# A minibinder against a Propionibacteriaceae antibiotic biosynthesis monooxygenase

The starting design is a 63-residue minibinder that lays three strands and their neighbouring loops against an antibiotic biosynthesis monooxygenase from Propionibacteriaceae.

Target sequence: MSYQVIAQYRARPDTADQVAELLPRLAAASRTEAGCQAYTVNRDLEDTARFVIVETYRTAEDLATHRETEHFNEIAVGQIIPLLAHREVSAGQLDPV

Starting design: EIDKEKLKKKVKEVAKEGYDFRTTIELDGQEYSLYFFPDEDAYYVYEVDKNGKPTYILKVKLN

Predicted complex (target, then binder):
Amino acid sequence: MSYQVIAQYRARPDTADQVAELLPRLAAASRTEAGCQAYTVNRDLEDTARFVIVETYRTAEDLATHRETEHFNEIAVGQIIPLLAHREVSAGQLDPV
Amino acid sequence: EIDKEKLKKKVKEVAKEGYDFRTTIELDGQEYSLYFFPDEDAYYVYEVDKNGKPTYILKVKLN
């Protein structure tokens, strides 16, 4: 029924607060996409440079559309990615059959 | 200003040496930062100015 993405970001030690400030802006803009069903940002309480982003889309094509949006390019690619030391992403279909 | 084909060739040479999430290179006096996305099999490439400010310029698919 939906397509889930789990992204794990680790900021560099000196950029963690910048990433924490930018991610809510990306989340708010992403939630305006017709294909985005949920977009949550989670900061690790013990390792405050680590973030987990849980995204849900109607389809895998809606994820591809998300990565072509102006807010993804301006906020994620333009500002967040160069602040990171590490990134991992997994994705798959959520099928509550 | 920037020779994108020369930059793409350099990025693919970096990929042959192994993958870190972030790699910094210099080409013709200009600094670039490369970010590897294994889920896309690609590098996102940023031009870094003299103040250290990155600007995204292109994505290189490795195939």
């Amino acid at each position: 029924m939906s397509y889930q993405v789990i992204a794990q970001y680790r900021a560099r030690p000196d950029t963690a607060d910048q990433v924490a400030e930018l991610l809510p802006r990306l989340a708010a803009a992403s939630r305006t996409e017709a294909g985005c069903q949920a977009y949550t940002v989670n900061r690790d309480l013990e390792d405050t440079a680590r973030f987990v982003i849980v995204e849900t889309y109607r389809t895998a094509e809606d994820l591809a559309t998300h990565r072509e949006t102006e807010h993804f390019n301006e906020i994620a690619v333009g500002q967040i990615i160069p602040l990171l030391a590490h990134r991992e992403v997994s994705a798959g279909q959520l099928d509550p059959v | 200003e920037i020779d994108k084909e020369k930059l793409k060739k350099k990025v693919k040479e970096v990929a042959k040496e192994g993958y870190d999430f972030r790699t910094t290179i210099e080409l013709d006096g200009q600094e670039y930062s490369l970010y590897f996305f294994p889920d896309e099999d690609a590098y996102y490439v940023y031009e870094v100015d003299k103040n250290g400010k990155p600007t995204y310029i292109l994505k290189v698919k490795l195939n």

The structures and binding effects here are computed, not measured, and may be mistaken.

The binder's Tyr35, Phe37, Tyr44, Tyr46, Pro54 and Tyr56 cover a nonpolar helical patch formed by target Val77, Ile81 and Pro82. Binder Phe21 rests on the target's Leu84, Ala85, His86 and Arg87, where a loop runs into a strand. Binder Asp39 forms salt bridges with target Arg67 and Arg87, and binder Glu40 also pairs with Arg67.

Each design is made from, and compared with, the best one so far, which I call the working design.

## The loops facing target Arg67 and Leu84 to Arg87

Incorporating Phe21Ile + Asp39Tyr is predicted to reduce affinity sharply. The pair removes the ring lying on the target strand and the charge that pairs with both target arginines. The variant cannot be placed reliably on the target, and either substitution could be responsible.

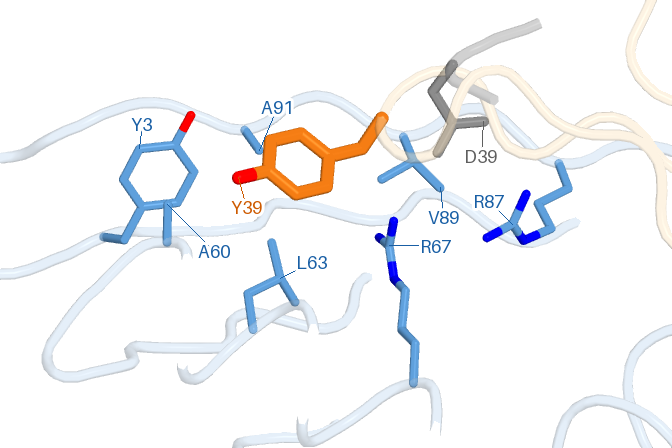
Asp39Tyr, with the old side chain gray, the new one orange and target residues, including Arg67, Arg87 and Val89, blue. Each close-up shows one of several predicted models, with close polar atoms joined by dashes; some don't hold up in repeat predictions, and the text doesn't count them.

The Phe21Ile + Glu40Gln variant's predicted engagement with the target fades badly. Binder Asp39 stays, but the ring goes again, and neutral glutamine cannot keep the salt bridge to target Arg67. No dependable complex emerges to show what the new side chains do.

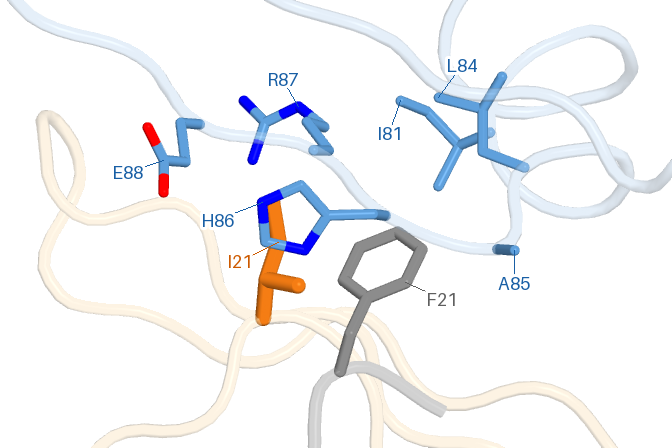
Phe21Ile beside target Ile81 and Leu84 through Glu88.

Engineered into the working design, Asp20Glu tightens predicted binding and is carried forward. Neither acid makes a lasting contact with the target, so the contacts don't explain the gain.

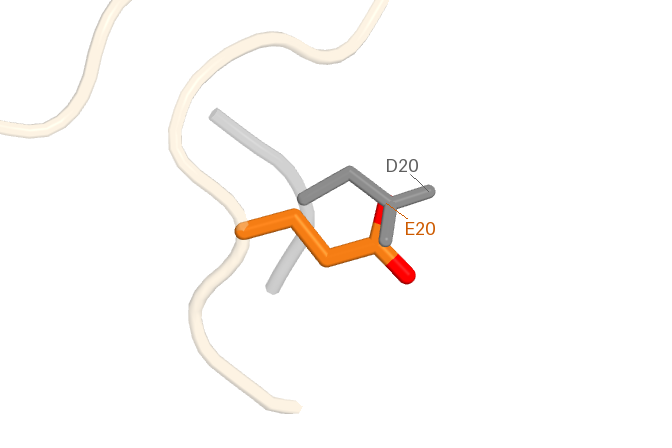
Asp20Glu, with no target residue near enough to draw.

For the Phe21Leu variant, we'd expect binding to be far weaker than the working design's. This substitution alone leaves the binder without a convincing placement. Leucine is still hydrophobic, which suggests that the target's Leu84 to Arg87 stretch needs the broad, flat shape of a phenyl ring.

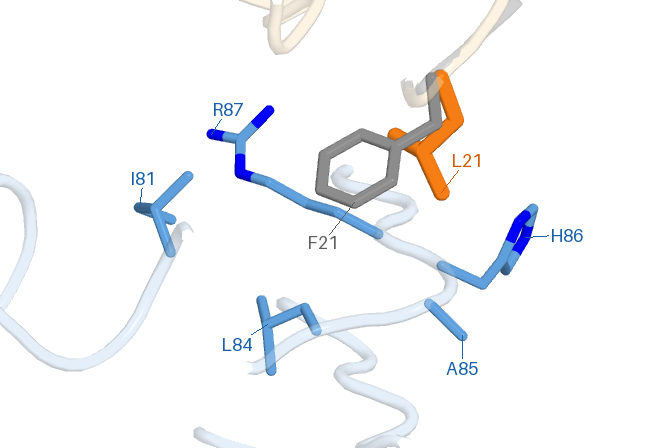
Phe21Leu, laid onto the earlier design's pose, near target Ile81 and Leu84 through Arg87.

Once Asp39Ile is made, the binder is expected to grip the target much more loosely. In the working design, Asp39 bridges target Arg67 and Arg87 and also touches Val89, whereas the variant has no trustworthy bound position. Isoleucine might suit the valine, but it offers the arginines no countercharge, which probably explains the loss.

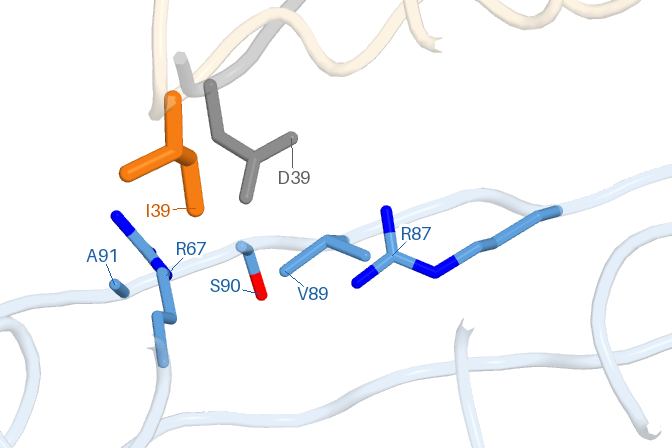
Asp39Ile among target Arg67, Arg87 and Val89.

The prediction for Phe21Trp + Tyr35Met is a large drop in affinity. Binder Trp21 still lies on the target strand, trading Leu84 for Ile81 and adding a hydrogen bond to the Ala85 backbone. Binder Met35 keeps the packing against target Ile81 and Pro82 but, lacking a hydroxyl, loses the hydrogen bond to the Pro82 backbone. Binder Tyr46 also slips off Ile81. The lost bond and the bulkier ring are both plausible causes.

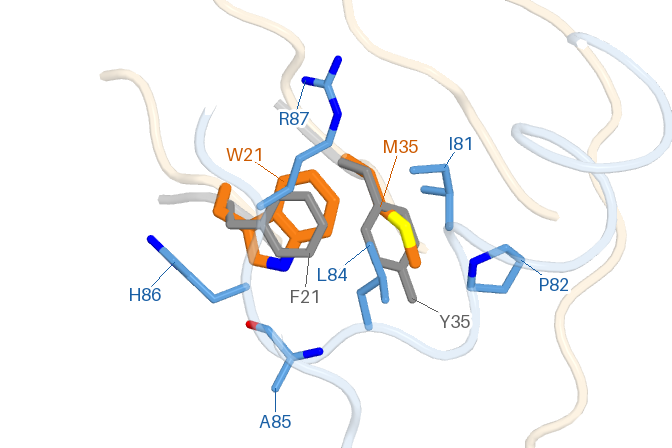
Phe21Trp + Tyr35Met with target Ile81, Pro82 and Leu84 through Arg87.

Incorporating Phe21Asn is computed to cut affinity steeply. The variant finds no reliable fit, presumably because a small polar amide cannot cover the surface that the ring does.

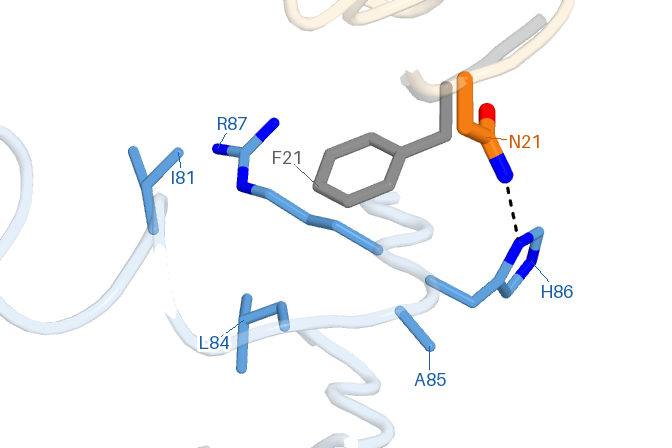
Phe21Asn next to target Ile81 and Leu84 through Arg87.

With Phe21Ile + Asp39Glu, modelled engagement with the target fades. Binder Glu39 keeps both salt bridges and the contact with target Val89, while Ile21 makes none of the ring's contacts. Binder Tyr35 and Tyr46 also lose their packing against target Pro82 and Ile81, respectively. This points to position 21 as the problem, though glutamate at 39 is not tested alone.

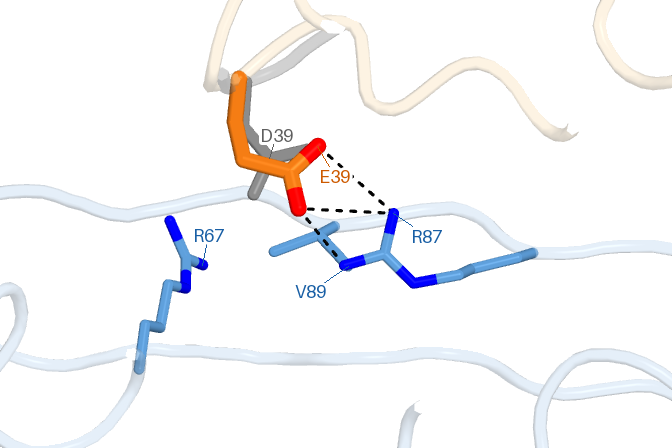
Asp39Glu with target Arg67, Arg87 and Val89.

## The binder's sheet and its surroundings

Engineered into the working design, Phe37Leu + Pro38Asp strengthens predicted binding, and both are kept. Binder Leu37 touches target Ile81 and Arg87 just as phenylalanine does. Where Pro38 only grazes target Arg87, Asp38 brushes Glu88 and Val89 too, although binder Glu40 loses its salt bridge to Arg67. Replacing proline frees a backbone NH and here adds an acid near an arginine. Either could help, but leucine's share is unknown.

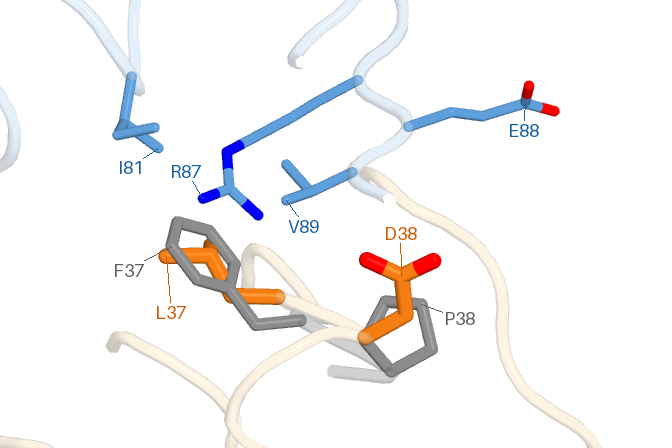
Phe37Leu + Pro38Asp against target Ile81, Arg87, Glu88 and Val89.

For Arg22Glu + Thr23Val + Pro54Lys, we'd expect stronger binding, and this becomes the working design. Binder positions 22 and 23 have no stable target contact before or after. Lys54 keeps proline's packing against target Pro82, though it brings a positive charge near target Arg12. Elsewhere, binder Asp38 gains a hydrogen bond to the backbone of target Val89. The benefit may be indirect, perhaps because valine suits a strand, but no single substitution can be credited.

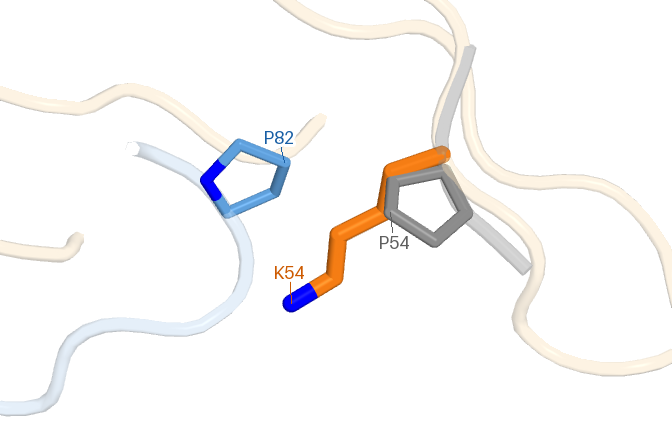
Pro54Lys beside target Pro82.

Once Ile25Phe + Ser33Val + Glu47Lys + Thr55Asn is in place, the binder is predicted to hold on about as tightly as before, so the set is not kept. None of these strand positions engages the target with either side chain. Binder Tyr46 loses its contact with target Ile81, apparently at little cost.

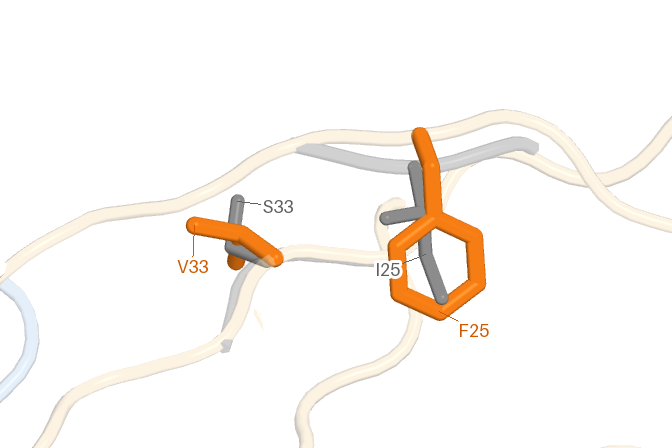
Ile25Phe + Ser33Val, with no target residue close enough to show.

Glu5Lys is predicted to be roughly neutral for affinity and is also left behind. The position lies in the binder's first helix, where neither charge finds a steady partner on the target.

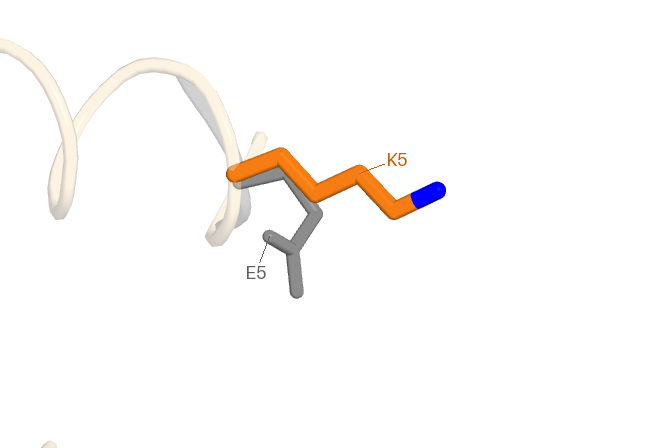
Glu5Lys, with no target residue within drawing range.

## Around target Val77, Pro82 and the adjoining strand

Incorporating Tyr19Pro + Ser33Val + Tyr44Val + Thr55Asn boosts computed affinity, and all four are carried forward. Only binder position 44 touches the target, with valine keeping tyrosine's contact with Val77. Binder Lys54 gains a hydrogen bond to the backbone of target Pro82, while Tyr46 lets go of target Ile81. Valines favor strands and proline can stiffen a loop, so a better-organized binder is one possible reason.

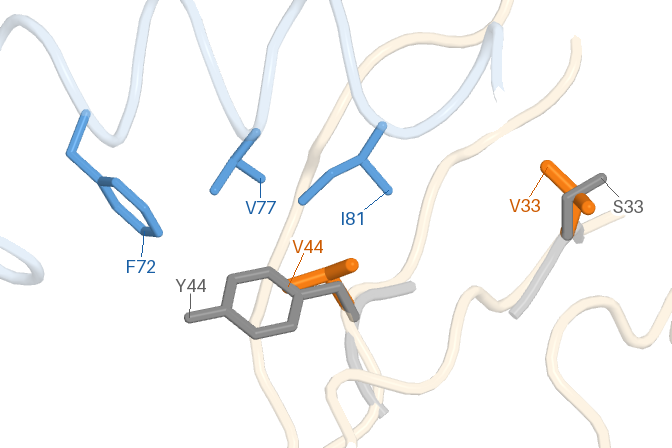
Tyr44Val + Ser33Val, shown with target Phe72, Val77 and Ile81.

The Phe21Tyr + Tyr35His + Asp38Glu + Asp39Ser variant's engagement is expected to fall off heavily. In the working design, Asp38 now forms a salt bridge with target Arg87, rests against Glu88 and bonds to the Val89 backbone. This design alters that residue along with two contacting rings and the acid between the arginines. It yields no credible complex, so the damage cannot be apportioned.

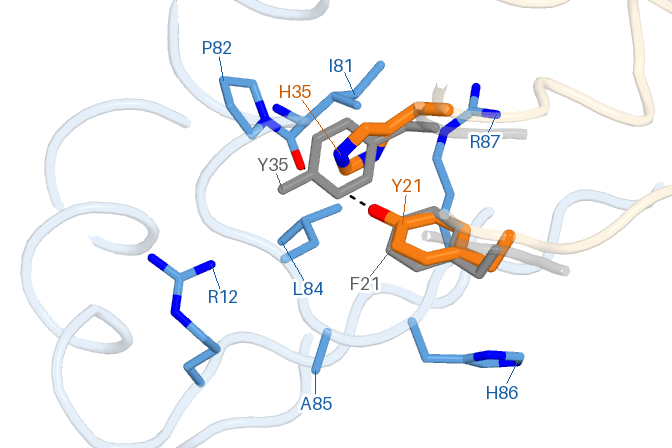
Phe21Tyr + Tyr35His near target Ile81, Pro82 and Leu84 through Arg87.

Built into the working design, Asp38Pro + Glu40Leu + Lys54Arg greatly loosens predicted binding. Binder Pro38 loses all of aspartate's contacts with the target strand. Arg54 stays against target Pro82 and near Arg12 but drops the backbone hydrogen bond. Leu40 keeps the contact with target Arg67 and reaches Phe72, and binder Asp39 adds packing against Arg67. The extra packing seemingly cannot make up for the lost polar contacts.

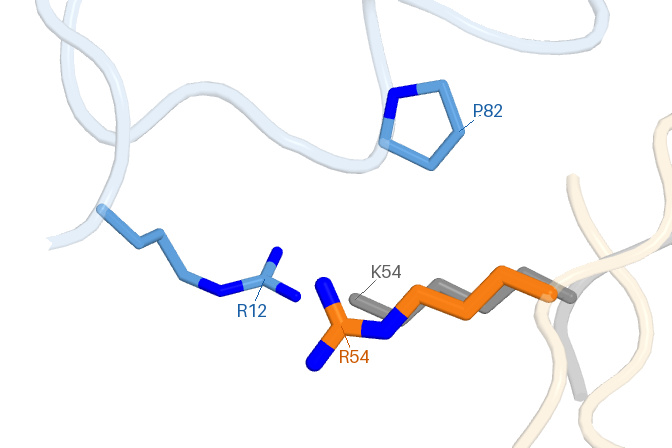
Lys54Arg with target Arg12 and Pro82.

For Tyr35Trp + Phe36Trp + Tyr46Ile, we'd expect much weaker binding than the working design's. The two binder tyrosines pack against the helical patch and hydrogen-bond to the target backbone, Tyr35 at Pro82 and Tyr46 at Val77, while Phe36 only skims target Arg87. The variant's placement is too uncertain to read. Losing both hydroxyls is a reasonable explanation, as is crowding by two tryptophans.

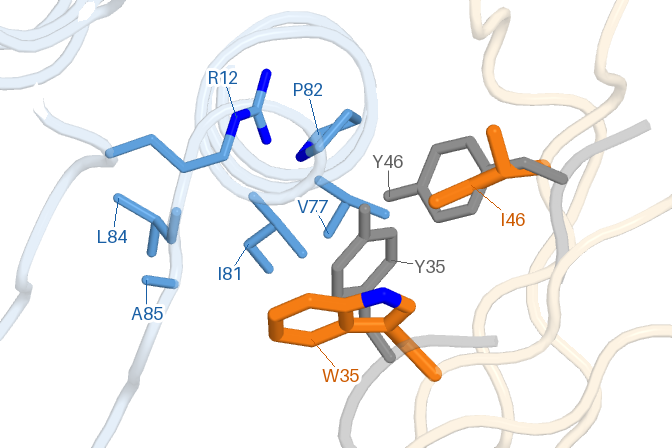
Tyr35Trp + Tyr46Ile with target residues including Val77, Ile81 and Pro82.

## The interface as a whole

The best design overall carries Tyr19Pro + Asp20Glu + Arg22Glu + Thr23Val + Ser33Val + Phe37Leu + Pro38Asp + Tyr44Val + Pro54Lys + Thr55Asn. It is predicted to bind far better than the starting design, and its interface is modelled with confidence.

Final design: EIDKEKLKKKVKEVAKEGPEFEVTIELDGQEYVLYFLDDEDAYVVYEVDKNGKKNYILKVKLN

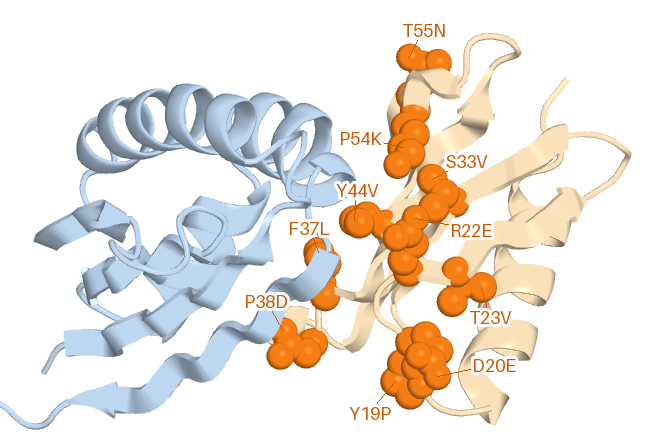
The final complex, with the target pale blue, the binder pale orange and side chains that differ from the start as orange spheres.

The predictions most clearly favor two binder residues: phenylalanine at 21, lying on target Leu84 to Arg87, and an acid at 39, between target Arg67 and Arg87. Single substitutions at either position are very costly. Evidence from combined substitutions also favors binder Asp38 against the target strand, and tyrosines at 35 and 46, which both cover the helical patch and bond to its backbone.

There is more freedom at binder positions 37 and 44, where smaller nonpolar side chains suffice against target Ile81 and Val77. Binder Lys54 can sit on Pro82 despite the target's nearby Arg12, and the salt bridge from binder Glu40 appears dispensable. The predictions argue against replacing the binder's phenyl ring at 21, removing the charge at 39 and, less certainly, restoring proline at 38 or giving up the tyrosine hydroxyls at 35 and 46.